User: The target is UPF0235 protein EPN42_14105, from a bacterium: MCTSACSRTPPSAPESRSERLLRVHVRPGARAECVSVTDDGGLLVATRARAVDGRANEAVRRLVAQAAGVPLREVLLVHGERSRTKLLQIANLTPQEALANVERNSR

The starting binder is a nanobody: QVQLVETGGGLVQAGGSLRLSCVASGGISSILLIGWFRQAPGKERDFVAGINLRSGSTYYQDSVKGRFTISRDNAKNTVYLQMNSLKPEDTAVYYCKAFVRSPSSPDGTTSVWGRGTLVTVSS

Predicted starting complex, target first:
């Protein structure tokens, strides 16, 4: 569980189909793995995987897939392979649906 | 095997317009998402716009929103990038990229780049 006193409501409603890709900020080398929704309508992903090579990318995709309740193959890393800020698309969800799933699946 | 060819680049004055085309061939039914990216000299490739080919949903980087429009023509297997109100900072090589379902790959998906088309916006 990745709890923060700063967790808050999703920042905006309604630019559904014509909006930004799902933004993910990655915290590599963390002691615990978690996924949480950020104030600005993205995800924070903490992973034990180190920042180097493709290990962090695979860990991020896996954690997002688990948190959103979708198969791994549906989580596309669109941009940011070498960046802590990544843009993702889940093939069969909008970003808003993905965020809602993550919030619902966290306790 | 999916292949992508970009066309439509060229030289244009600031304030002008261009339309880029990304023509897809081979295995087209397997394409999930097509995105446009650009690379200015000395910079990394950066995302510009994308279209989910199943839902039709479109996505834009903030710096191009309202000026660029991504669209598709399924009969021609083509995705377009209409670029209006062009600025010198839009100068780059523009690439399209397809995200493709590939059951034989380790992740079940793979990606393919086009060769790129140069856009130069003069002041």
């Amino acid at each position: 569980m990745c709890t923060s006193a700063c967790s808050r409501t999703p920042p905006s409603a309604p630019e559904s189909r014509s909006e930004r890709l799902l933004r993910v900020h990655v915290r590599p080398g963390a002691r615990a793995e978690c996924v949480s929704v950020t104030d600005d309508g993205g995800l924070l992903v903490a992973t034990r995987a180190r920042a180097v090579d493709g290990r962090a990318n695979e860990a991020v995709r896996r954690l997002v897939a688990q948190a959103a309740g979708v198969p791994l193959r549906e989580v596309l890393l669109v941009h940011g392979e070498r960046s802590r800020t990544k843009l993702l698309q889940i093939a069969n969800l909008t970003p808003q649906e993905a965020l809602a799933n993550v919030e619902r699946n966290s306790r | 095997q999916v292949q992508l060819v970009e066309t439509g680049g060229g030289l244009v004055q600031a304030g002008g317009s261009l339309r880029l085309s990304c023509v897809a061939s081979g295995g087209i039914s397997s394409i999930l998402l097509i995105g446009w990216f650009r690379q200015a000299p000395g910079k990394e490739r950066d995302f510009v716009a994308g279209i989910n080919l199943r839902s039709g949903s479109t996505y834009y980087q903030d710096s191009v929103k309202g000026r660029f429009t991504i669209s598709r023509d399924n009969a021609k297997n083509t995705v377009y990038l209409q670029m209006n109100s062009l600025k010198p900072e839009d100068t780059a090589v523009y690439y399209c990229k397809a995200f493709v379902r590939s059951p034989s790959s380790p992740d079940g998906t793979t990606s393919v780049w086009g060769r790129g088309t140069l856009v130069t916006v003069s002041s």

Where do they meet?

Reply: Numbering sequentially along each chain, the nanobody covers target strand residues Leu76, Val78, His79, Leu87 and Gln89. CDR2 lies near the target's Glu19–Leu21 loop, while CDR3 reaches its helical Arg61. All structures and effects described here are computed predictions and may not reflect real binding.

User: What does Asn52→Lys do in the binder's CDR2?

Reply: Asn52 hydrogen-bonds to the backbone of target Ala91. The mutation is computed to be strongly unfavorable, leaving no reliable pose. A long, charged side chain may not suit this spot.

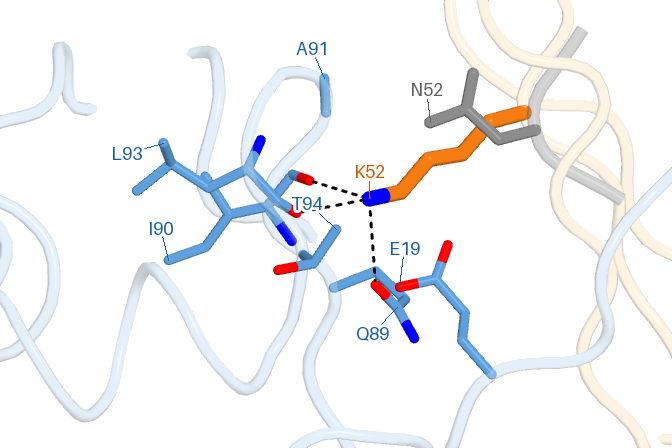
Asn52→Lys near target Gln89 and Ala91, with the old side chain gray, the new one orange and target residues blue. Each close-up shows one of several predicted models, with close polar atoms joined by dashes; a bond that most other predictions lack is treated as absent in the text.

User: And Asp107→Tyr, in CDR3?

Reply: Asp107 forms a salt bridge with target Arg61, close to the like-charged Glu58. Predicted affinity falls sharply, and the binder's placement becomes uncertain. Removing the charge or adding a bulky ring could unsettle the loop.

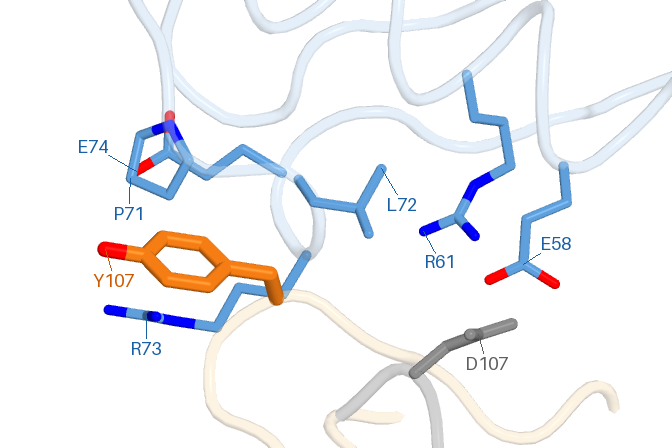
Asp107→Tyr, laid onto the parent's pose, near target Glu58 and Arg61.

User: What about Thr109→Gln, in the same loop?

Reply: Thr109 rests against target Leu76. The mutant is a predicted gain and becomes the parent sequence. Gln109 keeps that contact and hydrogen-bonds to the backbone of target Arg73 and Val75, although binder Leu33 leaves target Leu76. The longer amide probably reaches groups that threonine cannot.

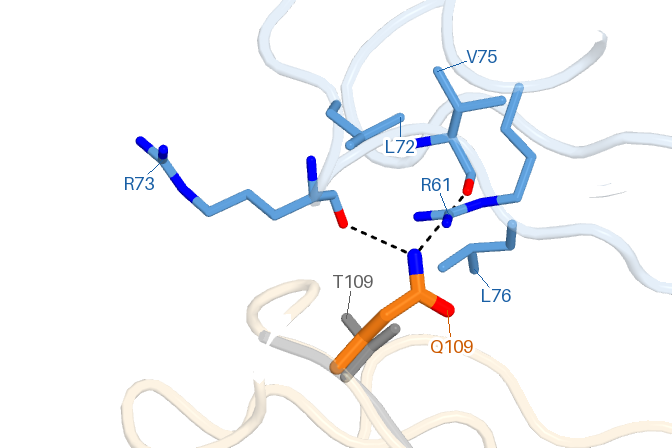
Thr109→Gln beside target Arg73, Val75 and Leu76.

User: How does Thr58→Ser + Gln109→Glu compare?

Reply: Thr58, in CDR2, grazes target Glu19, and Gln109 makes those new backbone bonds. The pair is predicted to diminish binding greatly, with no dependable pose. Glutamate cannot donate hydrogen bonds as the amide does, a plausible cause, though Ser58 may contribute.

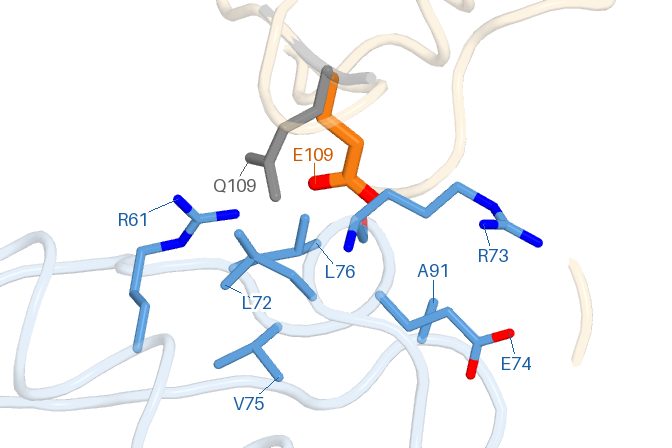
Gln109→Glu, laid onto the parent's pose, near target Arg73, Val75 and Leu76.

User: And Asn52→Lys + Phe99→Glu?

Reply: Asn52 bonds to target Ala91, while Phe99 in CDR3 covers target Leu76 and Val78. This is a large predicted loss, without a settled pose. A charge should suit that hydrophobic patch poorly, but Lys52 does comparable damage alone.

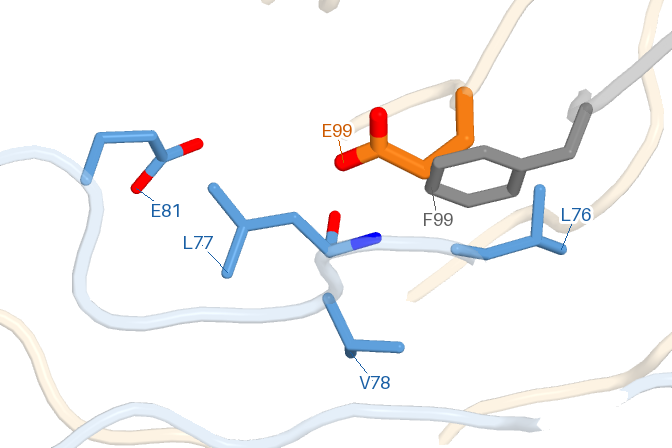
Phe99→Glu near target Leu76 and Val78.

User: What happens with Leu33→Ile + Tyr59→Leu + Asp107→Leu?

Reply: Leu33 in CDR1 touches target Gln89. Tyr59 in CDR2 hydrogen-bonds to it and lies against target Glu19, Arg20, Leu21 and Pro95, while Asp107 pairs with target Arg61. Predicted affinity falls steeply, and no convincing complex emerges. Leucine can replace neither polar interaction, though the three effects cannot be separated.

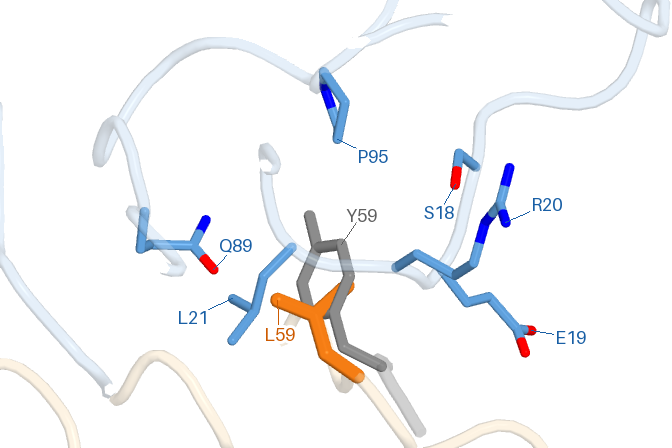
Tyr59→Leu among target Glu19, Leu21 and Gln89.

User: And Leu33→Met + Tyr59→Leu?

Reply: Both original residues meet target Gln89. The combination is computed to be highly unfavorable, again with an uncertain pose. Losing tyrosine's ring and hydroxyl is a common thread, but both mutants also alter Leu33.

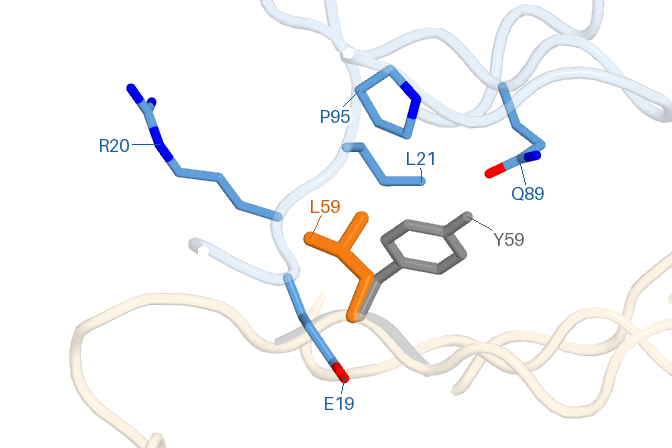
Tyr59→Leu, laid onto the parent's pose, near target Leu21 and Gln89.

User: What of Leu53→Met + Ser102→Pro?

Reply: Neither Leu53 in CDR2 nor Ser102 in CDR3 touches the target consistently. The pair is predicted to boost binding and becomes the parent sequence.

The new residues make no lasting contact either, but the interface shifts. Binder Asp107 now bonds to target Arg61 through its backbone and touches target Leu72, and binder Gln109 also bonds to Arg61. Binder Asn52 and Arg54 lose bonds to target Ala91 and Asn92. Proline may help shape CDR3, though neither mutation is isolated.

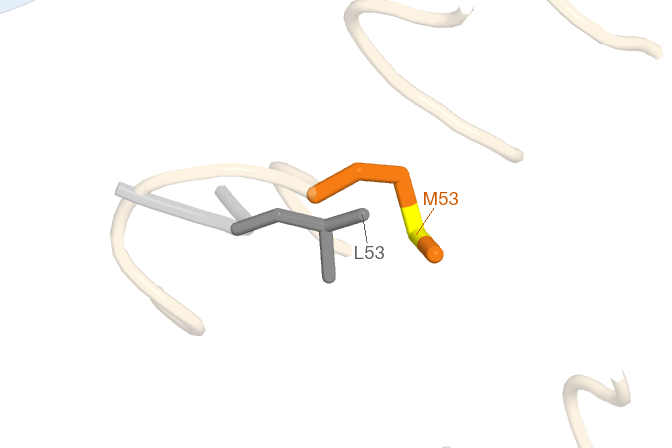
Leu53→Met, with no target residue close enough to be drawn.

User: How does Leu32→Phe + Thr58→Ile fare?

Reply: Leu32 in CDR1 sits on target Leu76, and Thr58 now hydrogen-bonds to the backbone of target Arg17 and Glu19. The result is a predicted loss. Phe32 still meets Leu76, while Ile58 keeps only the Glu19 bond. These contacts do not establish which mutation is responsible.

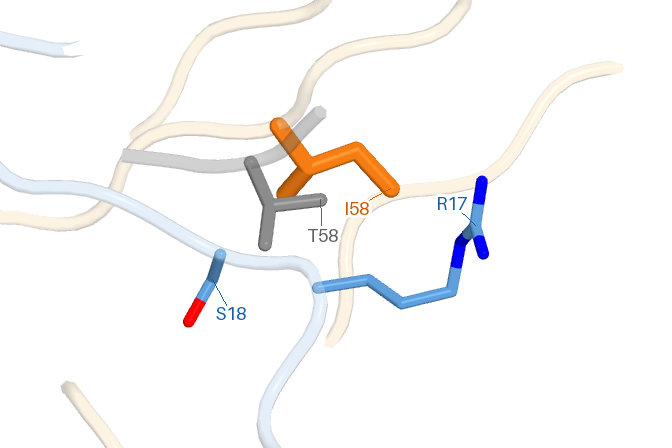
Thr58→Ile beside target Arg17 and Ser18.

User: And Gly56→Leu + Thr58→Val + Tyr59→Glu, all in CDR2?

Reply: Gly56 brushes target Arg17, Thr58 bonds to that loop's backbone, and Tyr59 spans target Glu19, Leu21 and Gln89. The trio is predicted to diminish binding severely. Leu56 and Val58 have no stable contacts, Glu59 touches only target Arg20 and Leu21, and binder Tyr60 loses its backbone bond to Glu19. The pairing with this target loop appears to come apart.

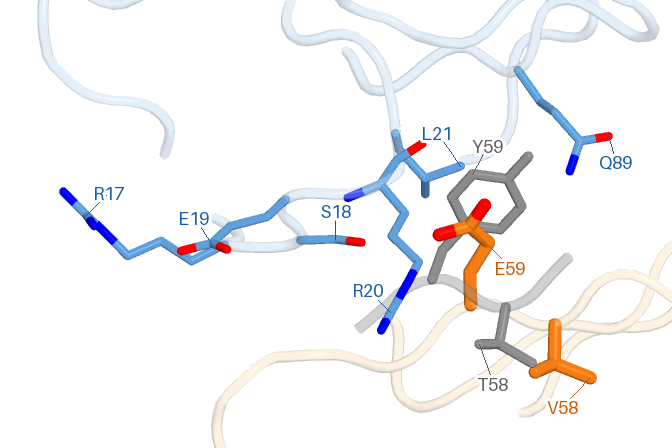
Tyr59→Glu and Thr58→Val near target Arg17, Glu19, Leu21 and Gln89.

User: What about Gly56→Trp + Thr58→Tyr + Arg101→Gln?

Reply: Gly56 and Thr58 face target Arg17, while Arg101 in CDR3 lies against target Arg73 and bonds to its backbone. Predicted affinity falls. Trp56 reaches target Pro11 and Tyr58 retains the bond to target Glu19, but the Arg17 bonds vanish and Gln101 disengages. One new contact may not offset those losses.

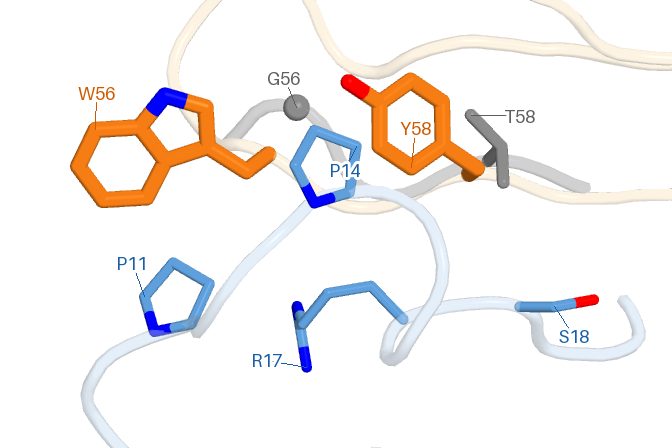
Thr58→Tyr and Gly56→Trp near target Pro11, Arg17 and Ser18.

User: And Asp107→Leu + Gln109→Thr?

Reply: Both original residues bond to target Arg61. Asp107 also touches target Leu72, and Gln109 meets target Leu76 and bonds to Leu77's backbone. A large loss is predicted. Leu107 keeps only its backbone bond, and Thr109 only the Leu76 contact. This reverses the earlier favorable mutation, so threonine's short reach probably contributes.

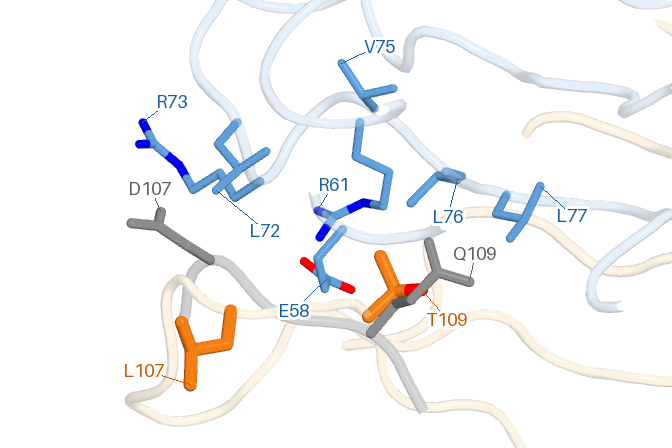
Gln109→Thr and Asp107→Leu near target Arg61, Leu72, Leu76 and Leu77.

User: What does Tyr59→Met + Gln109→Glu do?

Reply: Tyr59 bonds to target Gln89, and Gln109 to target Arg61 and Leu77. The mutant is computed to be very unfavorable and has no trustworthy pose. Each mutation removes a side-chain hydrogen-bond donor, so either could matter.

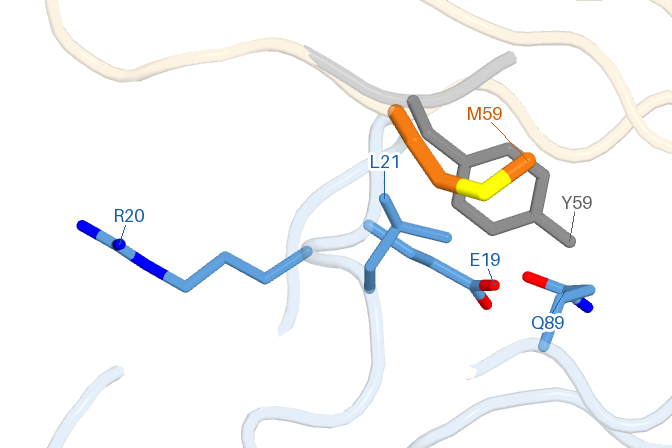
Tyr59→Met near target Glu19, Leu21 and Gln89.

User: And Arg101→Tyr?

Reply: Arg101 contacts target Arg73 and its backbone. Predicted affinity is essentially unchanged, so the parent sequence stays. Tyr101 spreads over target Arg73, Glu74, Leu76 and Ala91, but the backbone bond goes, and binder Leu33 and Tyr59 leave target Gln89. Gains and losses seem to cancel.

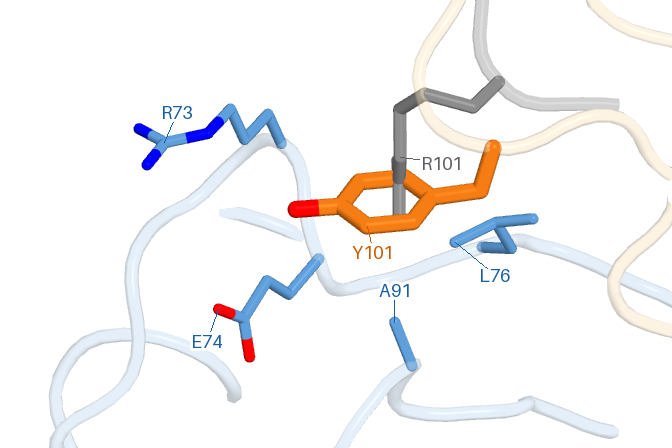
Arg101→Tyr near target Arg73, Glu74, Leu76 and Ala91, with the parent laid onto the mutant's pose.

User: How about Tyr59→Thr + Asp107→Gly + Gly108→Pro?

Reply: Tyr59 reaches target Gln89, Asp107 engages target Arg61 and Leu72, and Gly108 skims Arg61. Together they bring a heavy predicted loss. Thr59 stays by the target loop but misses Gln89, Gly107 and Pro108 only graze Arg61, and binder Thr58 and Tyr60 lose their backbone bonds to target Glu19. Both ends of the interface apparently loosen.

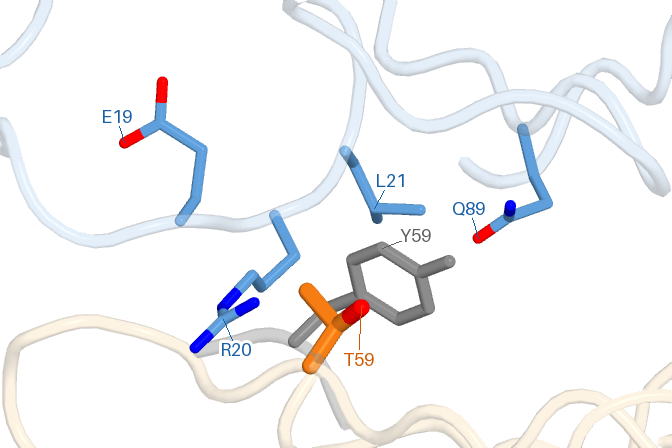
Tyr59→Thr near target Glu19, Leu21 and Gln89.

User: And Phe99→Trp?

Reply: Phe99 rests on target Val78. The swap is predicted to diminish binding greatly. Trp99 keeps that contact and bonds to target Leu77's backbone, yet binder Leu33, Asp46 and Thr58 lose interactions with target Gln89, His79 and Glu19, respectively. The larger ring probably shifts the binder.

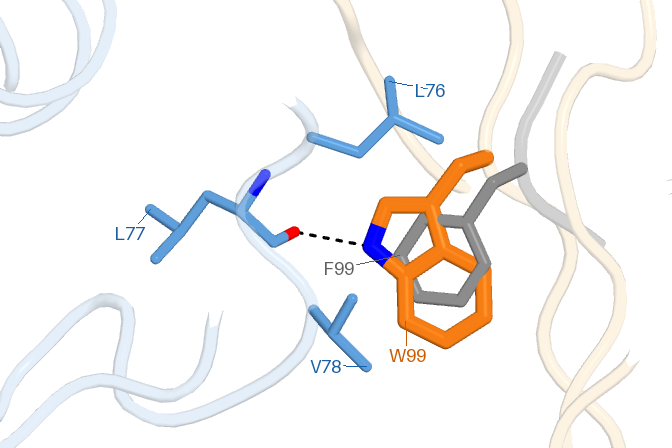
Phe99→Trp beside target Leu76, Leu77 and Val78.

User: What about Ser55→Thr + Thr58→Ile + Ser104→Gly?

Reply: Ser55 in CDR2 and Ser104 in CDR3 lack persistent contacts, while Thr58 bonds to target Arg17 and Glu19. Predicted affinity rises, making this the parent sequence. Ile58 keeps the Glu19 backbone bond and nestles against target Ser18, Thr55 brushes target Asn92, and Gly104 stays clear. The added packing may help, but Ile58 also appears in the unfavorable Phe32 mutant and cannot take sole credit.

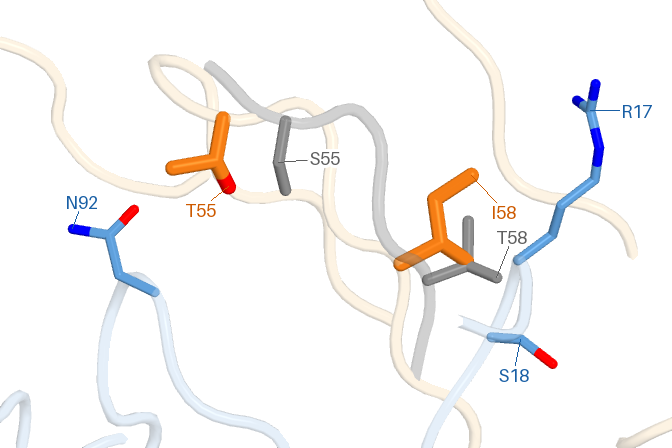
Thr58→Ile and Ser55→Thr near target Arg17, Ser18 and Asn92.

User: And Asn52→Pro?

Reply: Asn52 now hydrogen-bonds to target Gln89. The mutation is computed to be about neutral and is not carried forward. Pro52 makes no regular contact and binder Tyr59 also loses its Gln89 bond, while binder Ser57 and Tyr59 gain contacts with target Glu19 and Arg20. A compact, uncharged residue seems tolerable here even without the bond.

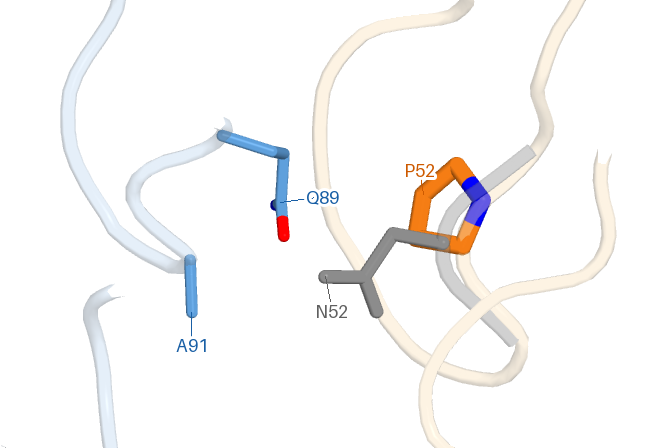
Asn52→Pro near target Gln89 and Ala91.

User: Which design is best overall, and what does this target want?

Reply: The best combines Leu53→Met + Ser55→Thr + Thr58→Ile + Ser102→Pro + Ser104→Gly + Thr109→Gln, a large predicted gain over the start with a confidently modelled interface: QVQLVETGGGLVQAGGSLRLSCVASGGISSILLIGWFRQAPGKERDFVAGINMRTGSIYYQDSVKGRFTISRDNAKNTVYLQMNSLKPEDTAVYYCKAFVRPPGSPDGQTSVWGRGTLVTVSS

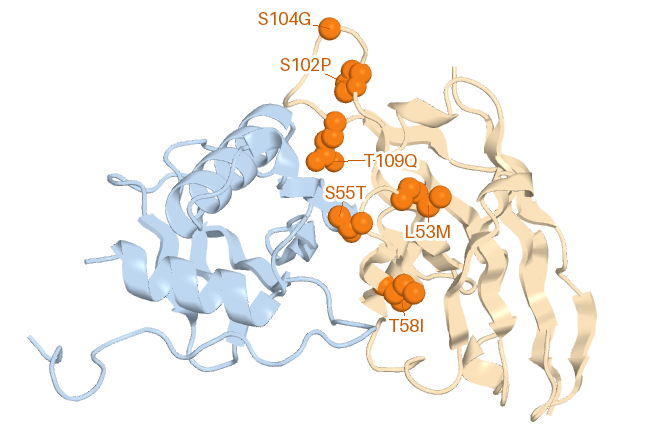
The final complex, with the target pale blue, the binder pale orange and side chains that differ from the start as orange spheres.

The predictions favor hydrophobic cover for the target's strands. Binder Leu32 and Leu33 meet Leu76, Phe99 meets Val78, and framework Phe47 spans Leu21, Val78, His79 and Leu87. Around this patch, binder Asp62 and Lys97 form salt bridges with target Arg20 and Glu81.

At one end, they favor backbone pairing of binder positions 58 and 60 with target Glu19, and tyrosine at 59 lying across target Leu21 and Gln89. At the other, they favor a long, neutral amide at binder 109, bonding to target Arg61 and Leu77, with aspartate retained at 107. Binder 101 accepts arginine or tyrosine, and 52 asparagine or proline.

They disfavor lysine at binder 52, tryptophan at 99 and tyrosine at 107. Every mutant that replaces Tyr59 or Gln109 is also a large predicted loss, although each carries other mutations too.